User: The target is a putative lumazine-binding protein from Bacillota: METRREKSIRDLLEQYFDAISNADVVKLKTIFHPNASMYGYLGDQVVVGTPEIFYADLNSKPSMIKQNIKCTCVVDSIQVISNTATASILVDNFYGVATVNDSFHLIKFDNEWKIVCKTFTTL
The starting design is a 66-residue minibinder: GMTTKEQIEFYKARIPHLAALREEAVEKAENGQDTPQTRRQIDFFADAVGTKASELEKALKELAAQ

A model of the two together, with the target as the first chain:
Amino acid sequence: METRREKSIRDLLEQYFDAISNADVVKLKTIFHPNASMYGYLGDQVVVGTPEIFYADLNSKPSMIKQNIKCTCVVDSIQVISNTATASILVDNFYGVATVNDSFHLIKFDNEWKIVCKTFTTL
Amino acid sequence: GMTTKEQIEFYKARIPHLAALREEAVEKAENGQDTPQTRRQIDFFADAVGTKASELEKALKELAAQ
Repeated sequence: METRREKSIRDLLEQYFDAISNADVVKLKTIFHPNASMYGYLGDQVVVGTPEIFYADLNSKPSMIKQNIKCTCVVDSIQVISNTATASILVDNFYGVATVNDSFHLIKFDNEWKIVCKTFTTL
Repeated sequence: GMTTKEQIEFYKARIPHLAALREEAVEKAENGQDTPQTRRQIDFFADAVGTKASELEKALKELAAQ
């Protein structure tokens, strides 16, 4: 049975997936903390930085929705402890090619959950 | 975009990797971690393999028709 706080994280992850599906960078910026960090692997290439490079990538091409690309997302895990949380999602067919695992650290900031760190890898 | 031959090489490379990830999740379940999470992982990677296999089959048929 999912707690109210776990449901809040699930709702945020659904908004995250909606935002990346539509390449909605404005919405993503409300989901990420302004000082969020982002680390991961695109194939063999390590990425170290902030979500700004992710925003730029999404802005550089038509959204998956506009391209009629059928991308799916499964929430893999959610753990909430007080005002912090961790979560993981699995994404298939990102832009028609990639399978991705995204892992998130979140804090409750000004009574809203925000992603403060994303780690990721293409699979 | 990728050519048909490039697609074939891409899917051929990804299928064994995704299949190995599925097998790792199966091994977790068999070694005492049979949880809703590991079951979701098994299903996700199986579906991902299936998607890539379907695309590989389409690409092979397209190449053979050229």
How does it sit on the target?

Reply: All structures and outcomes here are computed, and none is measured. Two binder helices lie against the target's strands and nearby loops. On helix 1, F10 meets target V97, L18 meets target T99, and H17, L18 and L21 gather around target L123, whose backbone hydrogen-bonds to binder R14.

On helix 2, F44 covers target V74, L90, V91, D92 and T99, while F45 reaches target L123. Binder Q37 and Q41 hydrogen-bond to target D76, R40 bonds to the backbone of target V75 and D76, and K52 forms a salt bridge with target D92. This design is the first parent, meaning the best so far, against which a trial is compared.

User: What does R40D do?

Reply: Predicted affinity is lower, so the parent stays. Arginine lies against target V74 and bonds to the backbone of V75 and D76. The variant cannot be placed reliably, but a short acid may be repelled by target D76.

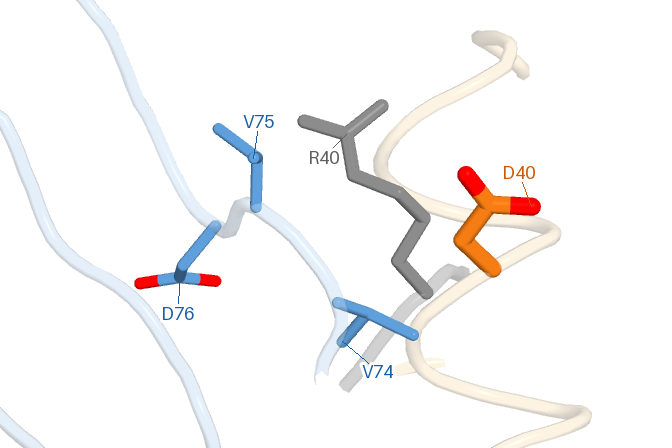
R40D near target V74, V75 and D76, with the old side chain gray, the new one orange and target residues blue. Only one of the repeated predictions is pictured each time, with dashes for its possible hydrogen bonds; the text goes by what most predictions agree on, which may be fewer bonds.

User: And F10Y+L18S?

Reply: Predicted affinity is about the same, and neither mutation is kept. Tyrosine retains the contact with target V97 and adds hydrogen bonds to target N93 and the G96 backbone. Serine gives up leucine's packing on target T99 and L123, only grazing D92. The binder also shifts, with R14 trading its bond to the target L123 backbone for one to T99. Gains and losses may cancel.

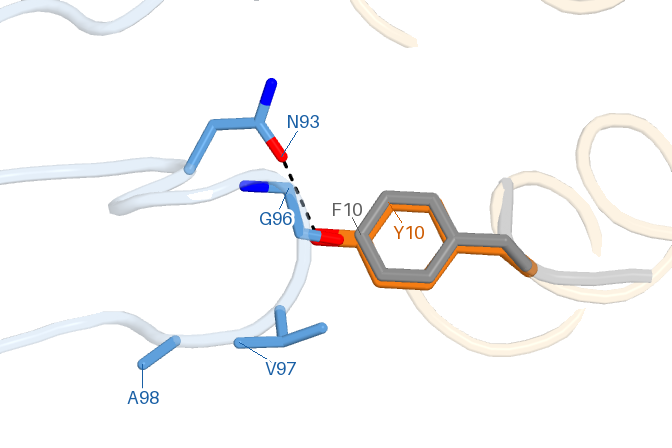
F10Y with target N93, G96 and V97, the old binder laid onto the new pose.

User: What happens with R14E?

Reply: The modelled interaction gets much weaker, and the binder's position becomes uncertain. Arginine donates a hydrogen bond to the backbone of target L123. Glutamate is shorter and cannot act as a donor, which probably contributes.

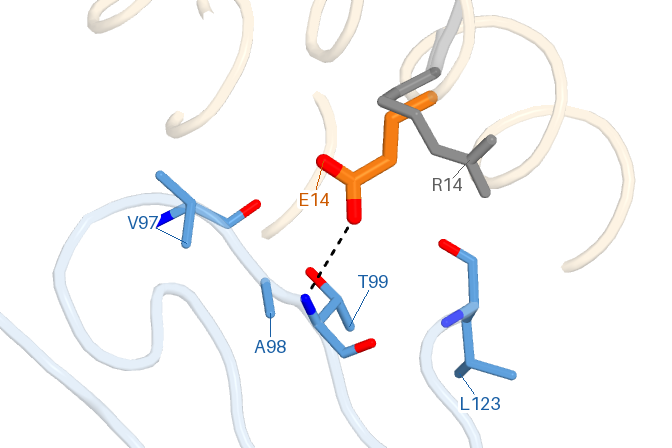
R14E beside target V97, T99 and L123.

User: How does L18Y+F44A fare?

Reply: The pair is predicted to destabilize the complex greatly, leaving no dependable arrangement. Alanine removes the ring covering target V74, L90 and their neighbors, while tyrosine adds bulk where leucine meets target T99 and L123. Either could be responsible.

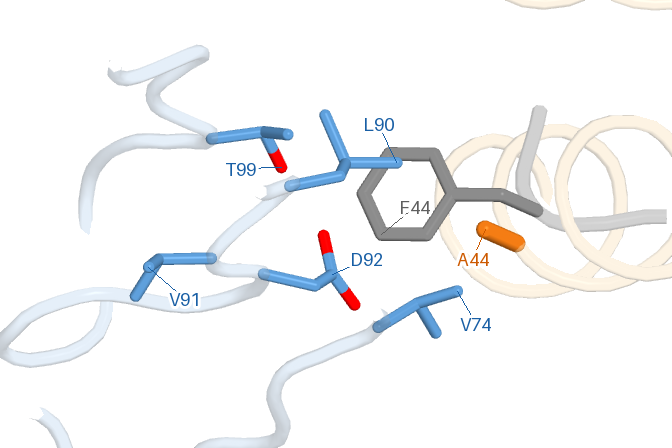
F44A over target V74, L90, V91, D92 and T99.

User: What about Q41F?

Reply: Predicted affinity is far lower. Glutamine hydrogen-bonds to target D76, which phenylalanine cannot do. The new contacts are unresolved, but a nonpolar ring plausibly makes a poor neighbor for that carboxylate.

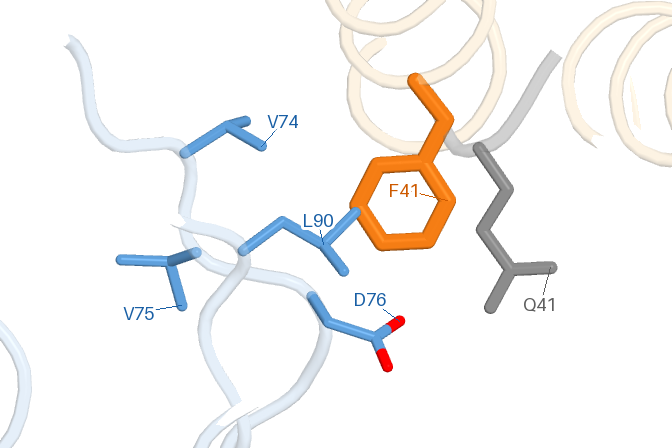
Q41F near target V74, D76 and L90.

User: And F45I?

Reply: The modelled interaction gets weaker. Phenylalanine rests against target L123, and the shorter, branched isoleucine may not reach as well, though the variant's placement is too uncertain to confirm it.

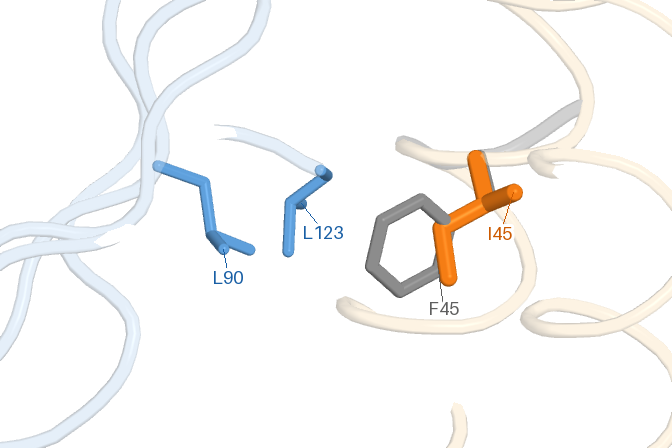
F45I beside target L90 and L123.

User: What comes of L21R+Q37L?

Reply: Predicted affinity is much lower, with no trustworthy binding geometry. Arginine puts a charge where leucine touches the nonpolar target L123, and leucine at binder position 37 cannot keep glutamine's hydrogen bond to target D76. Their effects cannot be separated.

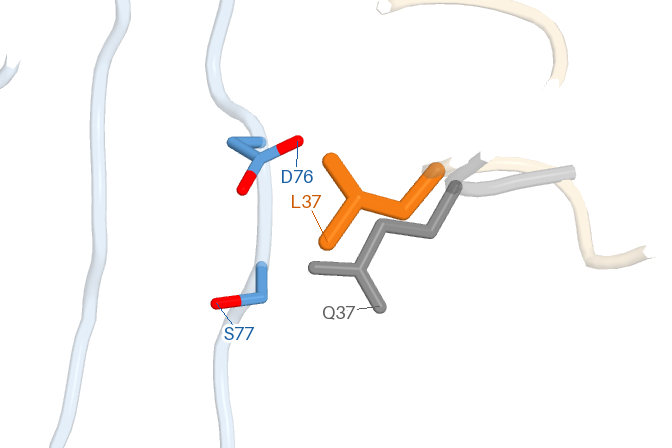
Q37L near target D76 and S77, the variant laid onto the earlier design's pose.

User: What does T51I do?

Reply: It is predicted to stabilize the complex, and the variant becomes the parent. Threonine only brushes target D92, and isoleucine makes no consistent contact, so direct contacts don't explain the gain. Binder R14 does add a hydrogen bond to target T99. The effect may be indirect, perhaps because isoleucine suits a helix better than threonine.

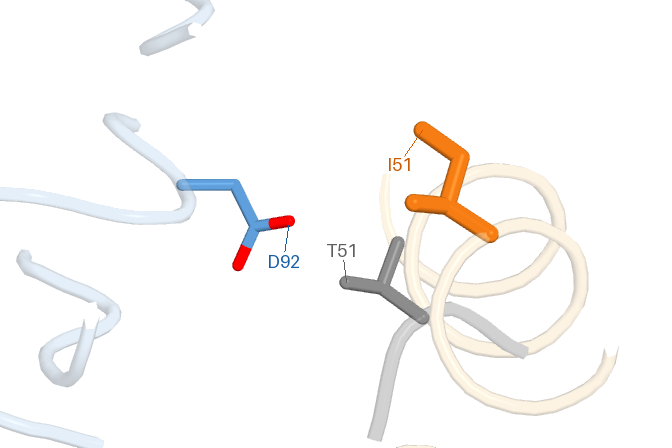
T51I near target D92.

User: How about H17N+F44T?

Reply: The modelled interaction gets far weaker, and the binder has no settled position. Histidine only skims target L123 in this parent, whereas F44 spans the target's strands from V74 to T99. Replacing that ring with a small polar group seems the likelier cause, but the pair doesn't isolate it.

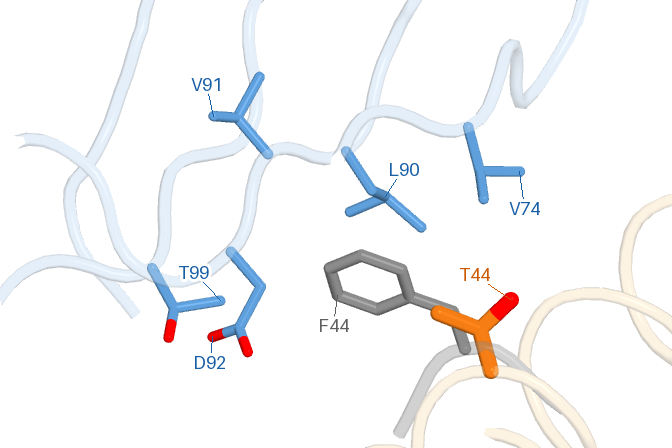
F44T over target V74, L90 and D92, the variant laid onto the earlier design's pose.

User: And L18F?

Reply: Predicted affinity is much lower. Phenylalanine touches target T99 just as leucine does, but binder R14 loses its hydrogen bond to that threonine. The rigid ring may disturb the neighboring arginine, although one lost bond may not account for so large a drop.

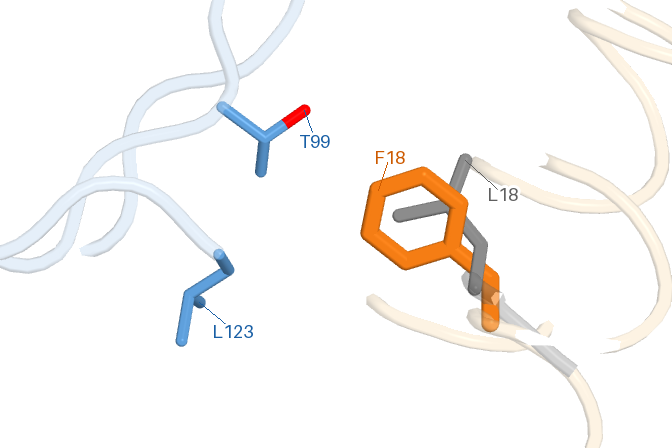
L18F beside target T99 and L123.

User: What happens with R40L?

Reply: The modelled interaction is essentially unchanged, so the parent stays. Leucine keeps the contact with target V74 and drops the bonds to the backbone of V75 and D76. Those bonds therefore look dispensable, which suggests that R40D suffers from its charge or its poorer packing.

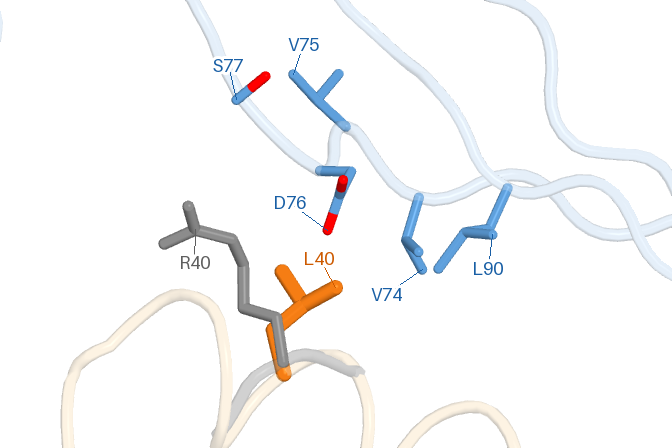
R40L near target V74, V75 and D76.

User: What about K52R?

Reply: Predicted affinity holds about level, and lysine is retained. Both side chains form a salt bridge with target D92, so either long, positive residue appears to serve.

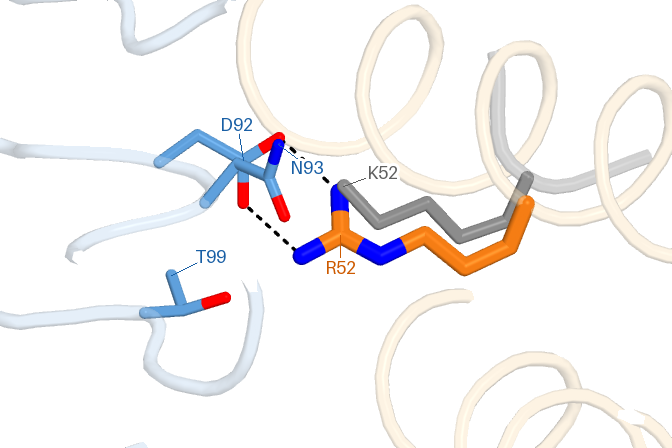
K52R with target D92, N93 and T99.

User: How does R14Q fare?

Reply: It is predicted to destabilize the complex severely. Arginine now bonds to both target T99 and the L123 backbone, and with glutamine the model finds no convincing fit. Since a neutral donor fares badly, as the acid does, the position probably needs arginine's reach or positive charge.

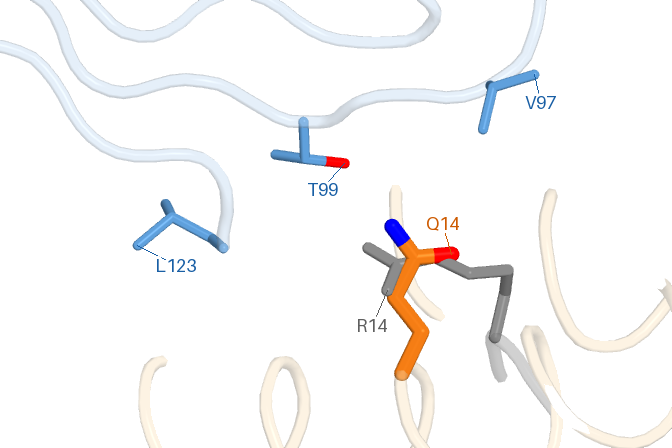
R14Q beside target V97, T99 and L123.

User: And Q41L+F44I?

Reply: Predicted affinity is far lower, and the docking is uncertain. Leucine cannot hydrogen-bond to target D76 as glutamine does, and isoleucine, though hydrophobic, lacks the flat face that phenylalanine lays across target V74 and L90. Both could contribute.

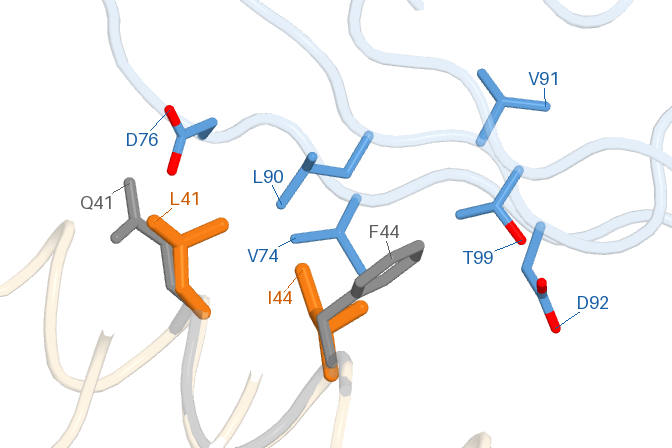
Q41L+F44I near target V74, D76, L90 and D92, the variant laid onto the earlier design's pose.

User: What comes of L21K+F45Y?

Reply: The modelled interaction gets much weaker, with no reliable contacts to read. In the parent, L21 grazes target L123 and F45 presses against it. Adding a charge and a hydroxyl may spoil this nonpolar patch, but neither mutation can be blamed alone.

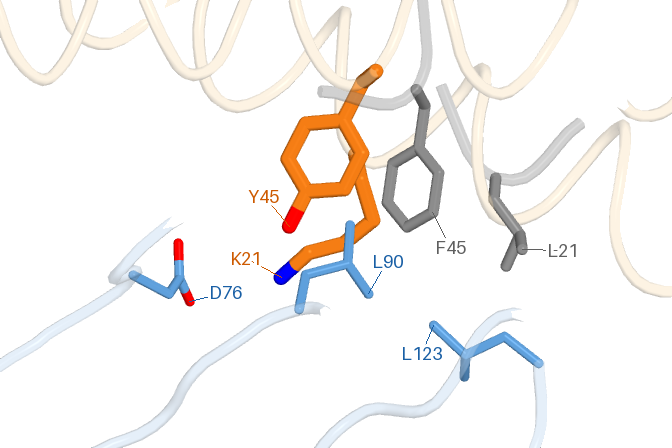
L21K+F45Y near target D76, L90 and L123.

User: What does F45W do?

Reply: Predicted affinity is higher, and this variant takes over as parent. Phenylalanine contacts only target L123, while tryptophan also reaches L90 and T99. The larger ring probably fills the space between them better, consistent with the loss for the smaller isoleucine.

Nearby, binder F44 gains target T72, L18 loosens from target T99, and Q37 moves its hydrogen bond from target D76 to the V75 backbone. Binder R40 loses its own bond to that backbone and sits near the like charge of target R10.

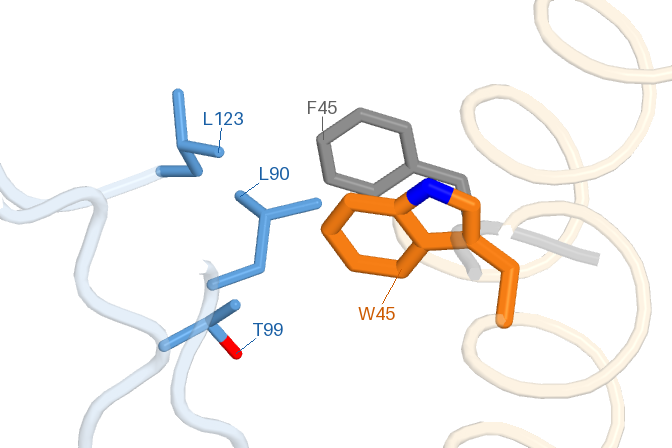
F45W with target L90, T99 and L123.

User: How about L21P+F44P?

Reply: The pair is predicted to destabilize the complex greatly, and no clear binding mode emerges. Binder L21 only brushes target L123, but F44 covers target T72 to V74 and L90 to D92. Besides removing that ring, the mutations put a proline in each helix, likely disrupting backbone hydrogen bonds.

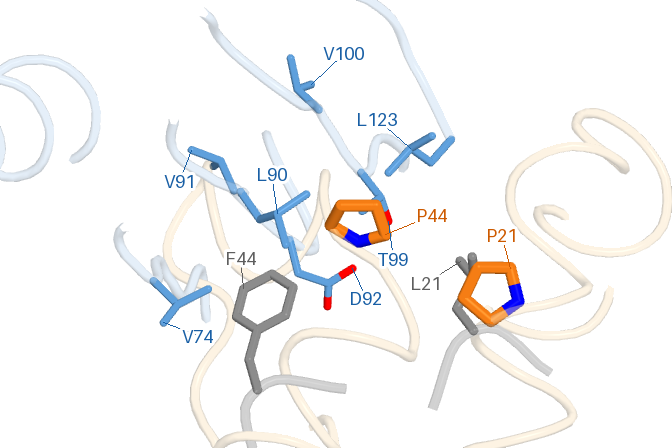
L21P+F44P near target V74, L90, D92 and L123, the variant laid onto the earlier design's pose.

User: And L18K+D47E?

Reply: The modelled interaction gets stronger, and both mutations join the parent. Leucine has only glancing contact with target D92 and T99 by now, whereas lysine forms a salt bridge with D92. Aspartate has no lasting target contact, but the longer glutamate pairs with target K70 and lies against T72. Matching charges plausibly helps, though each mutation's share is unknown.

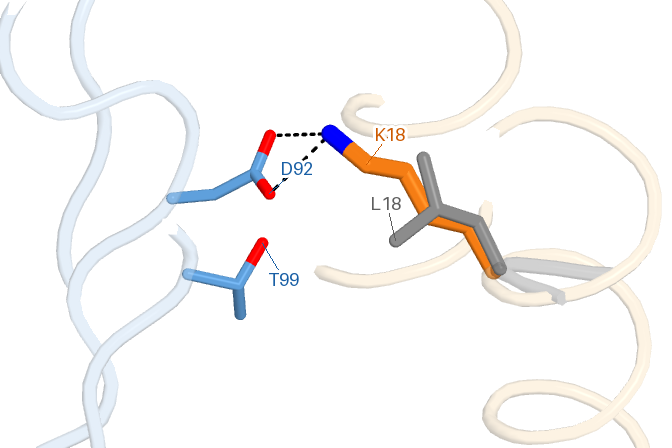
L18K with target D92 and T99.

User: What happens with E55L?

Reply: Predicted affinity is lower, so the parent stays. Glutamate hydrogen-bonds to target N93, while leucine finds no regular partner. Binder K18 gains a bond to target T99, but that apparently fails to make up for the loss.

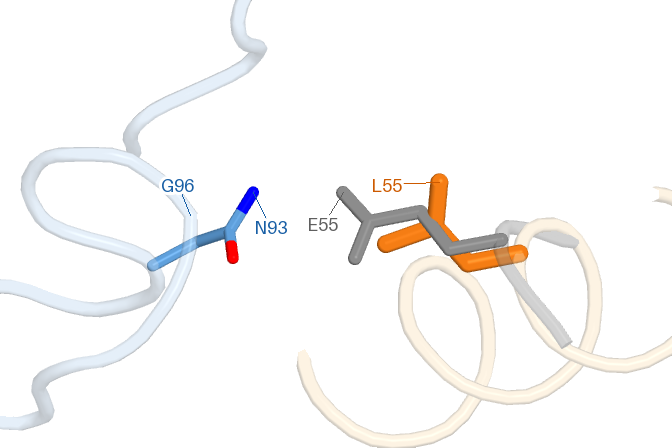
E55L near target N93 and G96.

User: Which design comes out best overall?

Reply: The one carrying L18K+F45W+D47E+T51I. Its predicted affinity is much higher than the starting design's, and its interface is modelled with confidence. Its sequence is: GMTTKEQIEFYKARIPHKAALREEAVEKAENGQDTPQTRRQIDFWAEAVGIKASELEKALKELAAQ

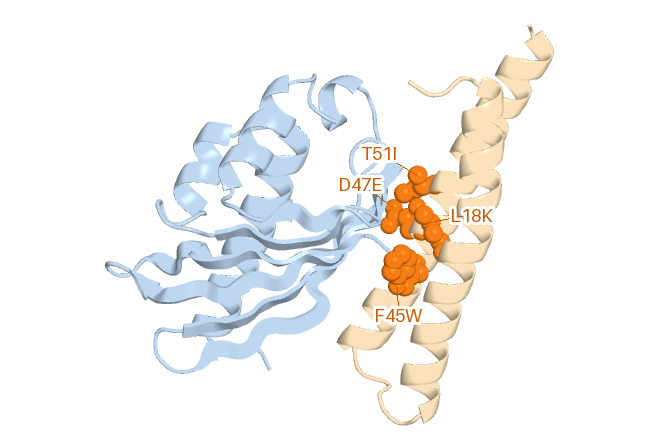
The whole final complex, with the target pale blue, the binder pale orange and side chains that differ from the start as orange spheres.

User: So what does this target want from a binder?

Reply: The predictions favor an aromatic center with well-matched polar partners around it. Binder F44 covers the strands at target T72 to V74 and L90 to D92. Every variant replacing it fares far worse, though each also carries another mutation. Beside it, position 45 does best with tryptophan, which spans target L90, T99 and L123.

On the binder's polar side chains, they favor R14 for target T99 and the L123 backbone, Q41 for target D76, and E55 for target N93. K18 and E47 help as a pair, opposite target D92 and K70. Isoleucine is favored at binder position 51 and ends up against target K70, although its initial benefit seems indirect. There is some freedom at position 40, where leucine matches arginine, and at 52, where arginine matches lysine, both in an earlier parent.

The predictions disfavor an acid at binder position 40, glutamate or glutamine at 14, phenylalanine at 18, isoleucine at 45, and nonpolar replacements at 41 or 55. On the weaker evidence of paired mutations, they also argue against losing the ring at 44, placing a positive charge at 21, or putting proline in either helix.